# Reshaping an antibody against a DUF982 protein

The target was a DUF982 domain-containing protein from Phyllobacterium: MVSSVFQSVTLENSQIGRVETVSSIDEAAAFLLGGWPKKKSPLHLEARVACYEAQSGLVSIEAARSIFIEAAIEANIYIQQENLHELRVAGSK

The starting antibody Fv, numbered sequentially along each chain: VH: EVQLVESGGSVVQPGRALRLSCAASGITISKNWMYWVRQAPGKGLEWLGVIGISEGRTYYADSVKGRFTISRDNSKNTLYLQMNSLRIEDTAVYYCAKAKFIESDDYYLLDVWGQGTTVTVSS VL: QSVLTQPRSVSGSPGQSVTISCTGTSSDIGGYNGFSWYQQHPGKAPKFMIYDANKRPSGVPDRFSGSKSGNTASLIISGLQAEDEADYYCSSSAPNFRIVFGGGTQLTVL

The two are predicted to dock like this:
């Protein structure tokens, strides 16, 4: 089934050093596996489980998105909207 | 220097409620997986449930689901176990414990335990 | 459904080695999750002793070691000392943050 879409989340992909956006549960699940910093935390596992539960209808899409953002903030890869201009200028190379 | 201290155990009659506390020092309970485990007299260890980091999500053993509730008060750095509709078989020593996450294996274990508090359910 | 089976008791003499086994099904243990072991003296709280072969907390001597073959994990205690007399529980983590314990093994040092 098509993964449920949510309001986009902007992150730094630590594996390639680039800014990406995630706007669905399936994209969040994939990002947790492929875009995350090497060192992982208990909250990272909680986010992975929450995405799985959302895919299965056990938790809301909004709850999974909230946990995903919380994990990204902890990992220091979350990009707030007001910081995108500064990051794009710094990373224009 | 992580320490966990349980309190609130007592002798109560079946059908009553009791709230246990677990005061933590040396860690922030809201940033750790916190567990309750019990041990009936002469028996083994039984996992009861866990409270997670994000939004305080909880998971419970089937034996206590619907009767027991785990919560925390982050301002007091204290974990709680609310036990309702107590039964004689709930008689046990109750431990709180802190999980340690082994990231390479997606594995978790209980590296710090409190000394326990005793609940006796007796008519 | 999740069951970790341990012998009820084992015994050994000071200086000897003993092995405590822990067996589960592959779905209960998960081949990649590993096993942890806890020591419990009478009237005391459990103490985390070792994860897998050699991941011990500070203060646990290397005479406590582990092994795994198939669905069976083993705790190996060499150079037995009187203070090793205790109950020992194997454990593994399980889905939804659950932790499963074996039934426990009473170690007697004679």
């Amino acid at each position: 089934m098509v993964s449920s879409v949510f309001q986009s989340v902007t992150l730094e992909n630590s594996q390639i050093g680039r800014v990406e956006t995630v706007s669905s549960i399936d994209e969040a699940a994939a990002f947790l596996l492929g875009g995350w910093p090497k060192k992982k935390s208990p909250l990272h596992l909680e986010a992975r489980v929450a995405c799985y539960e959302a895919q299965s209808g056990l938790v809301s899409i909004e709850a999974a998105r909230s946990i995903f953002i919380e994990a990204a903030i902890e990992a220091n890869i979350y990009i707030q909207q007001e910081n995108l201009h500064e990051l794009r200028v710094a990373g224009s190379k | 220097e992580v320490q966990l201290v349980e309190s609130g155990g007592s002798v109560v009659q079946p059908g009553r409620a009791l709230r246990l506390s677990c005061a933590a020092s040396g860690i922030t309970i809201s940033k750790n997986w916190m567990y309750w485990v019990r041990q009936a007299p002469g028996k083994g260890l039984e996992w009861l449930g866990v409270i997670g980091i994000s939004e305080g999500r909880t998971y419970y053993a089937d034996s206590v689901k619907g009767r027991f509730t785990i919560s925390r008060d982050n301002s007091k750095n204290t974990l709680y176990l609310q036990m309702n509709s107590l039964r004689i078989e709930d008689t046990a020593v109750y431990y709180c414990a802190k999980a340690k996450f082994i990231e390479s294996d997606d594995y978790y274990l209980l590296d710090v335990w409190g000394q326990g508090t005793t609940v006796t359910v007796s008519s | 459904q999740s069951v970790l089976t341990q012998p009820r008791s084992v015994s050994g003499s000071p200086g000897q080695s003993v092995t405590i086994s822990c067996t589960g099904t592959s779905s209960d243990i998960g081949g990649y999750n590993g096993f942890s072991w806890y020591q419990q003296h009478p009237g005391k709280a459990p103490k985390f002793m070792i994860y897998d072969a050699n991941k011990r907390p500070s203060g646990v001597p290397d005479r406590f070691s582990g092994s795994k073959s198939g669905n069976t994990a083993s705790l190996i205690i060499s150079g037995l000392q009187a203070e090793d007399e205790a109950d020992y529980y194997c454990s593994s983590s399980a889905p939804n943050f659950r932790i499963v314990f074996g039934g426990g093994t009473q170690l007697t040092v004679l």

Every structure and binding outcome here was predicted by a model, and none was measured in the lab.

## Heavy-chain S54A and F101Y

Heavy-chain S54 rested on the target's I67 and hydrogen-bonded to E70 and, through its backbone, E46. Heavy-chain F101 lay against target S41, P42 and L45.

The variant was a better predicted binder, and both swaps were carried forward. Alanine gave up only the E70 bond, while tyrosine kept the ring's packing and added a hydrogen bond to target R48. Either swap could have supplied the gain.

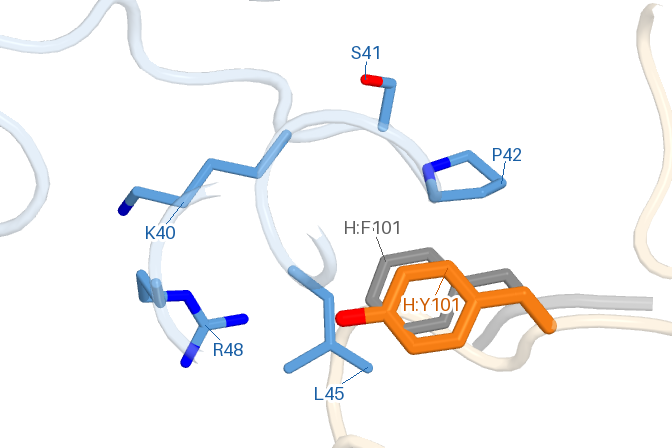
Heavy-chain F101Y, with the old side chain gray, the new one orange, and target residues including P42, L45 and R48 blue. Each close-up shows one of several predicted models, with close polar atoms joined by dashes; the discussion ignores those that don't recur across predictions.

## Heavy-chain A54H and light-chain F97Y

Heavy-chain A54 touched target E46 and I67, and light-chain F97 covered target L45, E46 and V49.

These swaps gave a far poorer predicted binder than the best design so far. Histidine added hydrogen bonds to target S66 and E70, but tyrosine lost L45 and V49. Its hydroxyl may have suited that greasy patch badly, though the histidine could also have contributed.

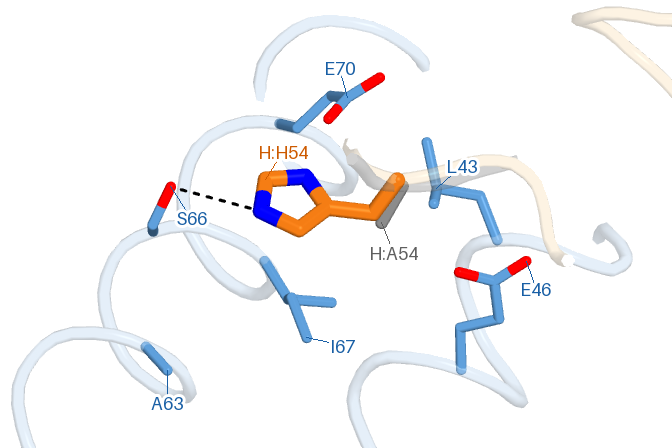
Heavy-chain A54H beside target E46, S66, I67 and E70.

## Heavy-chain G52E and I53H

Heavy-chain G52 only grazed target E46. Its neighbour I53 leaned on target P42 and L43 and made a backbone hydrogen bond to E46.

The result was a far poorer predicted binder. The model could not place it reliably, leaving no contacts to interpret. One possibility was repulsion between the new glutamate and target E46.

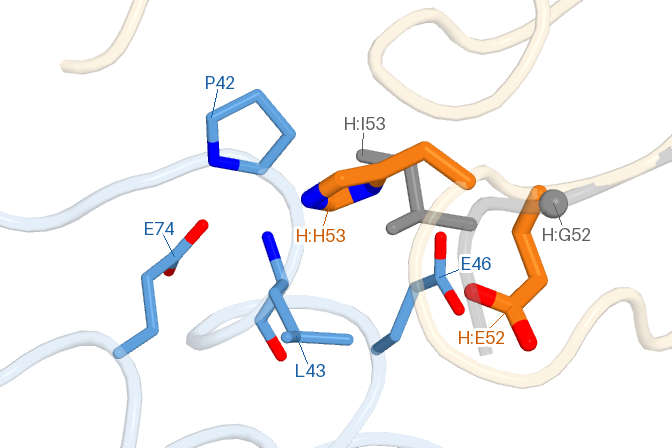
Heavy-chain G52E and I53H laid onto the earlier pose, near target P42, L43 and E46.

## Heavy-chain I53L and Y59G

Heavy-chain I53 sat against target P42 and L43, while heavy-chain Y59 both pressed on and hydrogen-bonded to target E53.

This pair made a poorer predicted binder. Leucine kept isoleucine's contacts and added packing on target E46, but glycine held nothing steadily. Losing the tyrosine's grip, and perhaps loosening the backbone, seemed the likelier cost.

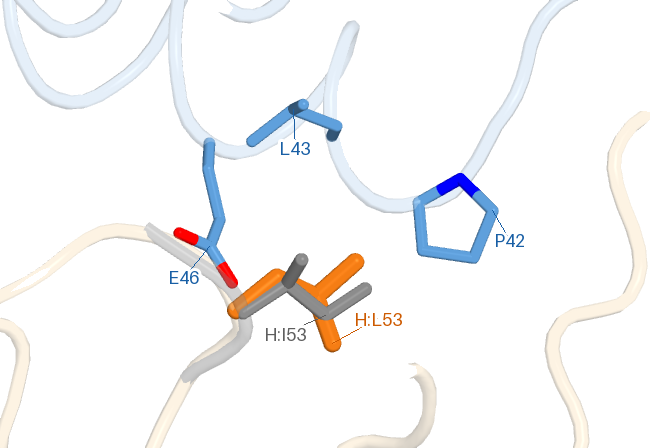
Heavy-chain I53L with target P42, L43 and E46.

## Heavy-chain E103W and D106L

In the third heavy-chain loop, E103 lay against target K40, and D106 formed a salt bridge with target R48.

Replacing both acids produced a far poorer predicted binder. Tryptophan met K40 and made a backbone hydrogen bond to R48, and leucine found target V49. But the salt bridge was gone and the antibody shifted, with heavy-chain W33, R57 and Y101 losing target P42, A50 and S41, respectively. Two hydrophobic groups probably fitted this positively charged edge badly.

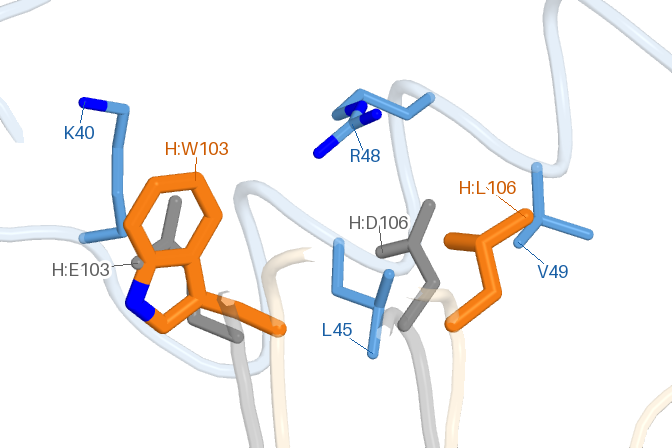
Heavy-chain E103W and D106L near target K40, R48 and V49, with the old binder laid onto the new pose.

## Heavy-chain R57K and light-chain F97Y

Heavy-chain R57 paired its charge with target E53 and stretched across A50 and I67. Light-chain F97 rested on target L45, E46 and V49.

The variant came out a far poorer predicted binder. Lysine preserved the salt bridge without the packing, and tyrosine again touched only E46. Two setbacks with the same lost contacts cast suspicion on F97Y, although it was never tested alone.

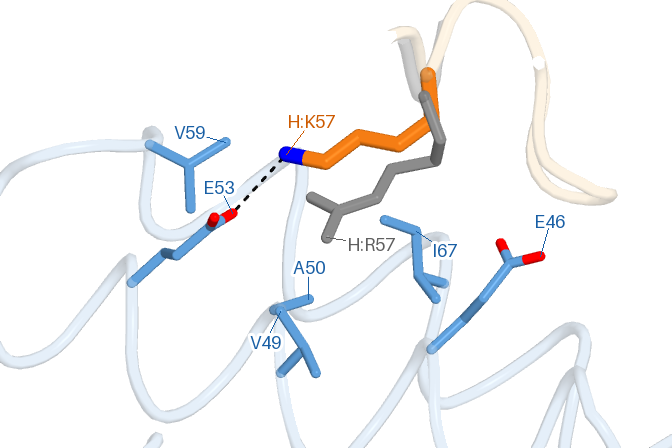
Heavy-chain R57K among target A50, E53 and I67.

## Heavy-chain G52L and light-chain N96F

Heavy-chain G52 just brushed target E46, and light-chain N96 scarcely reached target V49 and E53.

Together the swaps made a better predicted binder, and both were kept. Leucine settled against E46, and phenylalanine spread over target V49, Y52 and E53. Nearby, heavy-chain E55 gained a hydrogen bond to target S66, while heavy-chain R57 left A50. Filling loosely occupied space with nonpolar side chains probably helped, though their shares could not be separated.

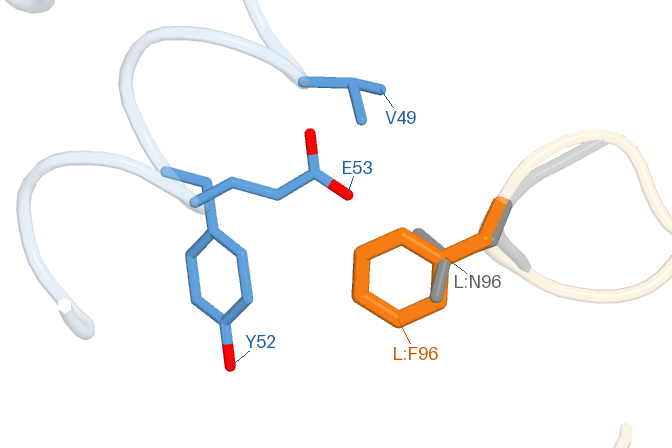
Light-chain N96F with target V49, Y52 and E53.

## Heavy-chain Y59R and Y101F

Heavy-chain Y59 hydrogen-bonded to target E53. Heavy-chain Y101 covered target S41, P42 and L45, but no longer bonded to R48 in the best design so far.

Predicted binding stayed about the same, so neither swap was kept. Arginine formed a salt bridge with E53, and phenylalanine retained the ring contacts. Apparently one polar partner for E53 could replace another, and the hydroxyl at 101 mattered little here.

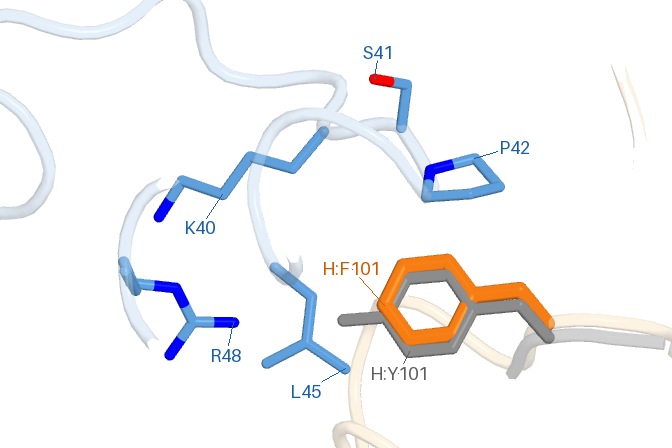
Heavy-chain Y101F near target S41, P42, L45 and R48.

## Heavy-chain A54I and Y101N

The methyl of heavy-chain A54 met target I67, and the ring of heavy-chain Y101 spanned target S41, P42 and L45.

This variant was neither a better nor a poorer predicted binder, and was set aside. Isoleucine added packing on target L43, E46 and E70, asparagine kept only P42, and heavy-chain D105 picked up target H44 and L45. Gains and losses may have cancelled.

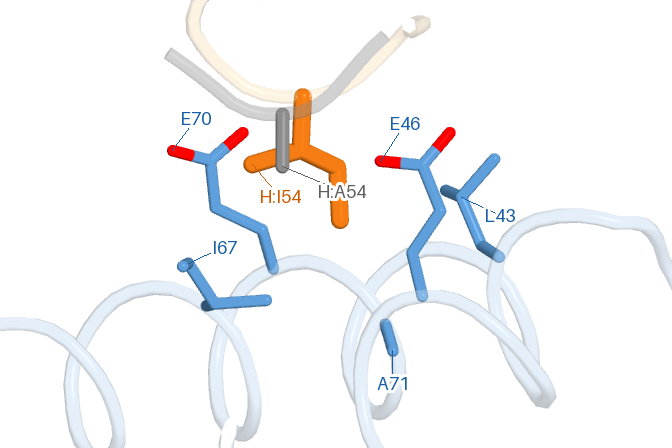
Heavy-chain A54I among target L43, E46, I67 and E70.

## Heavy-chain E103Q and D106Y

Heavy-chain E103 now only skimmed target K39 and K40, while heavy-chain D106 still paired with target R48.

The swaps left predicted binding essentially unchanged and were not adopted. Glutamine lay on K40 and hydrogen-bonded to its backbone, whereas tyrosine made only glancing contacts. Either the new bond offset the lost salt bridge, or that bridge had contributed little.

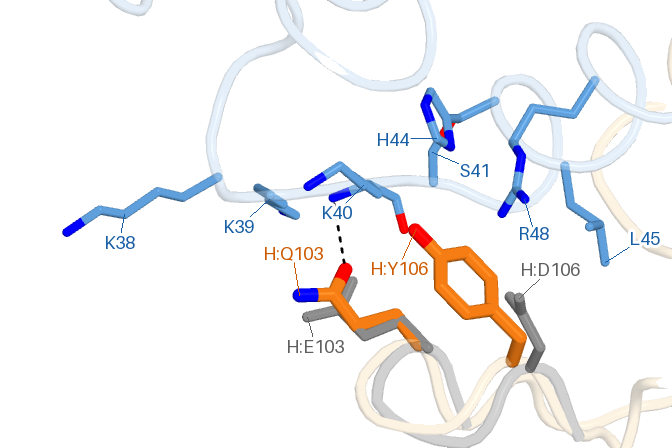
Heavy-chain E103Q and D106Y near target K39, K40, H44 and R48.

## Heavy-chain K100E and Y108F

Heavy-chain K100 had no lasting contact with the target, and heavy-chain Y108 leaned on target L45.

The outcome was a comparable predicted binder, and the best design so far stood. Glutamate also stayed clear of the target, which probably explained why reversing the charge was tolerated, and phenylalanine maintained the L45 contact.

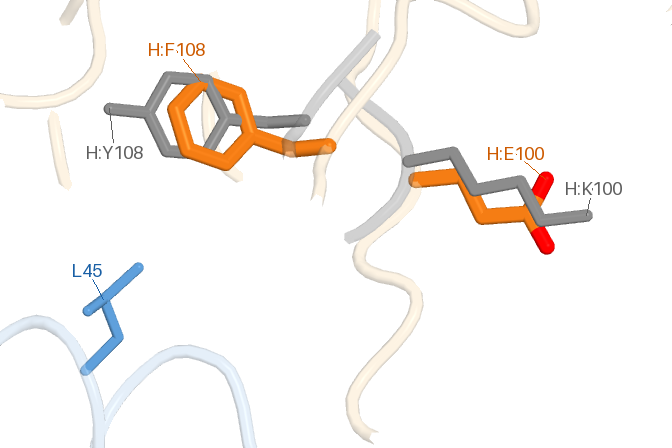
Heavy-chain K100E and Y108F with target L45.

## Heavy-chain W33D and E55D

Heavy-chain W33 lay across target P42, L45 and E46, and hydrogen-bonded to E46. Heavy-chain E55 bonded to target S66.

With two aspartates, the antibody became a poorer predicted binder. It adopted a different pose in which neither new residue held the target. Trading a broad ring for an acid beside E46 was the likelier cause, though shortening E55 may have added to it.

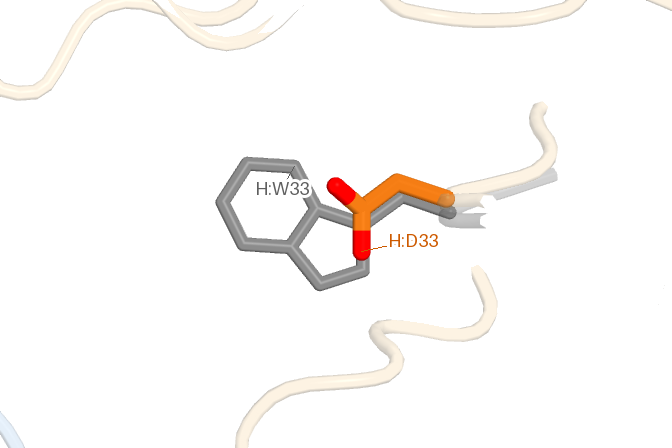
Heavy-chain W33D, with the old binder laid onto the new pose and no target residue near enough to draw.

## Heavy-chain I53H and Y108W

Heavy-chain I53 touched target P42 and L43, and heavy-chain Y108 touched target L45.

Predicted binding hardly moved, and the swaps were left behind. Histidine lost P42 but kept L43 and the backbone bond to target E46, while tryptophan stayed on L45. Since I53H was tolerated here, G52E looked the likelier culprit in their earlier pairing, although the surrounding residues had changed.

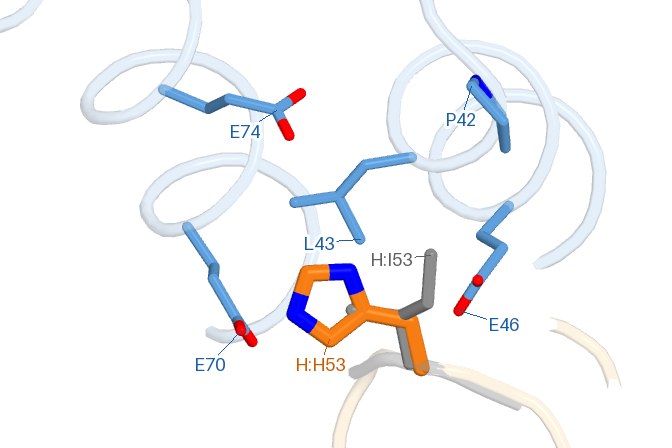
Heavy-chain I53H beside target P42, L43 and E46.

## Heavy-chain I53W and light-chain F97T

Both original residues covered nonpolar surface: heavy-chain I53 at target P42 and L43, and light-chain F97 at target L45 and V49.

What emerged was a far poorer predicted binder, with no dependable pose from which to read contacts. Threonine may have been too small to replace the ring, tryptophan too bulky for its site, or both.

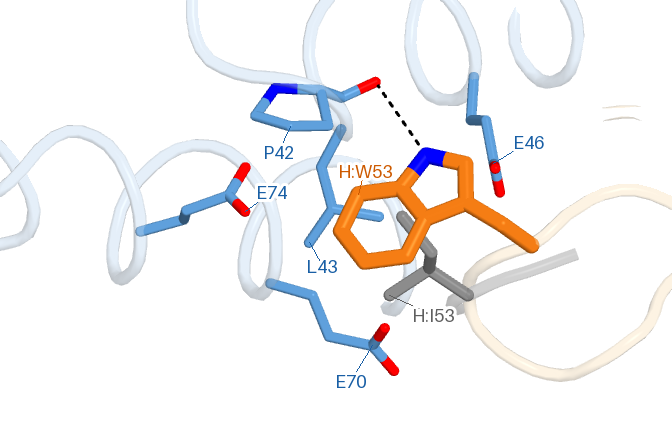
Heavy-chain I53W near target P42, L43 and E46.

## Heavy-chain A54N and R57L

Heavy-chain A54 and R57 both touched target I67, and the arginine also formed a salt bridge with target E53.

This variant proved a poorer predicted binder. Asparagine kept alanine's contacts and reached target E70, but leucine lost the bridge and hardly met I67. The missing charge and reach of arginine offered the simplest explanation.

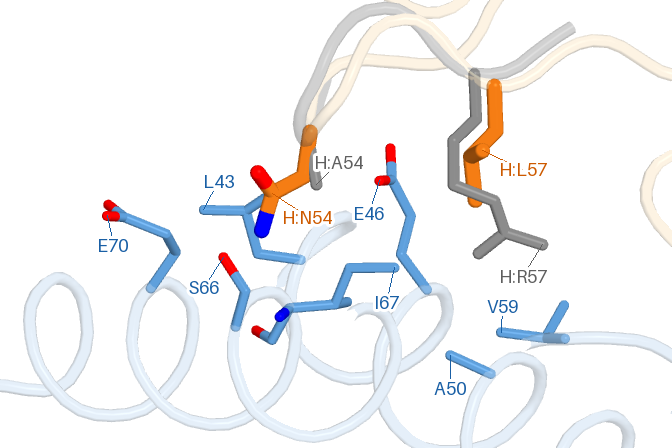
Heavy-chain A54N and R57L among target E46, A50, I67 and E70.

## Heavy-chain Y101F and Y108F

These two heavy-chain tyrosines shared target L45, with Y101 also covering target S41 and P42.

Removing both hydroxyls gave a roughly equal predicted binder, so the tyrosines stayed. Heavy-chain F101 kept its packing, while F108 eased away from L45. Neither hydroxyl appeared important.

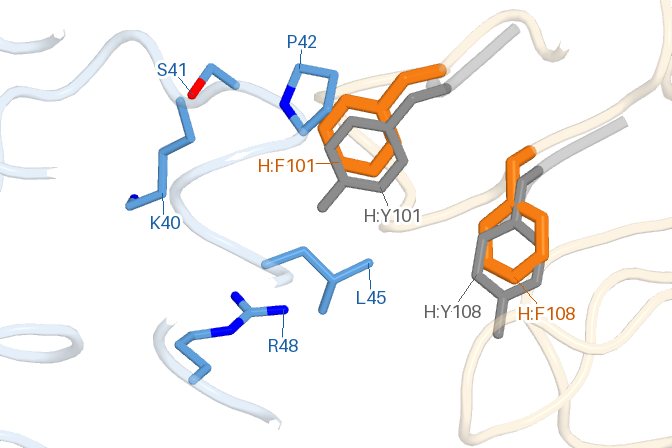
Heavy-chain Y101F and Y108F with target S41, P42 and L45.

## Heavy-chain G52L, S54A and F101Y with light-chain N96F

The best design overall carried these four swaps. It was a far better predicted binder than the start, with a confidently modelled interface.

Its sequence: VH: EVQLVESGGSVVQPGRALRLSCAASGITISKNWMYWVRQAPGKGLEWLGVILIAEGRTYYADSVKGRFTISRDNSKNTLYLQMNSLRIEDTAVYYCAKAKYIESDDYYLLDVWGQGTTVTVSS VL: QSVLTQPRSVSGSPGQSVTISCTGTSSDIGGYNGFSWYQQHPGKAPKFMIYDANKRPSGVPDRFSGSKSGNTASLIISGLQAEDEADYYCSSSAPFFRIVFGGGTQLTVL

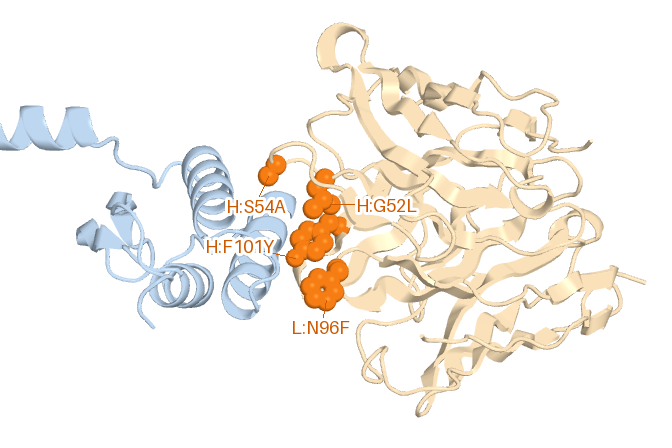
The whole final complex, with the target pale blue, the binder pale orange, and side chains that differ from the start as orange spheres.

So what did this target want? The predictions favored aromatic cover over its P42, L45 and V49, supplied by heavy-chain W33 and Y101 and light-chain F96 and F97. Around target E46, they favored hydrogen bonds from heavy-chain W33 and the backbone at 53 and 54, with a nonpolar leucine at 52. Target E53 was well served by arginine at heavy-chain 57, which also reached target I67, and by tyrosine or arginine at heavy-chain 59.

There was latitude at heavy-chain 101 and 108, and both alanine and isoleucine fitted at heavy-chain 54. The salt bridge to target R48 could be given up in at least one combination.

Because swaps came in pairs, the warnings remained inferences. The predictions disfavored acids at heavy-chain 33 or 52, lysine or leucine at 57, glycine at 59, and hydrophobic replacements at 103 and 106 together. Above all, they favored keeping phenylalanine at light-chain 97, since every variant that replaced it was a far poorer predicted binder.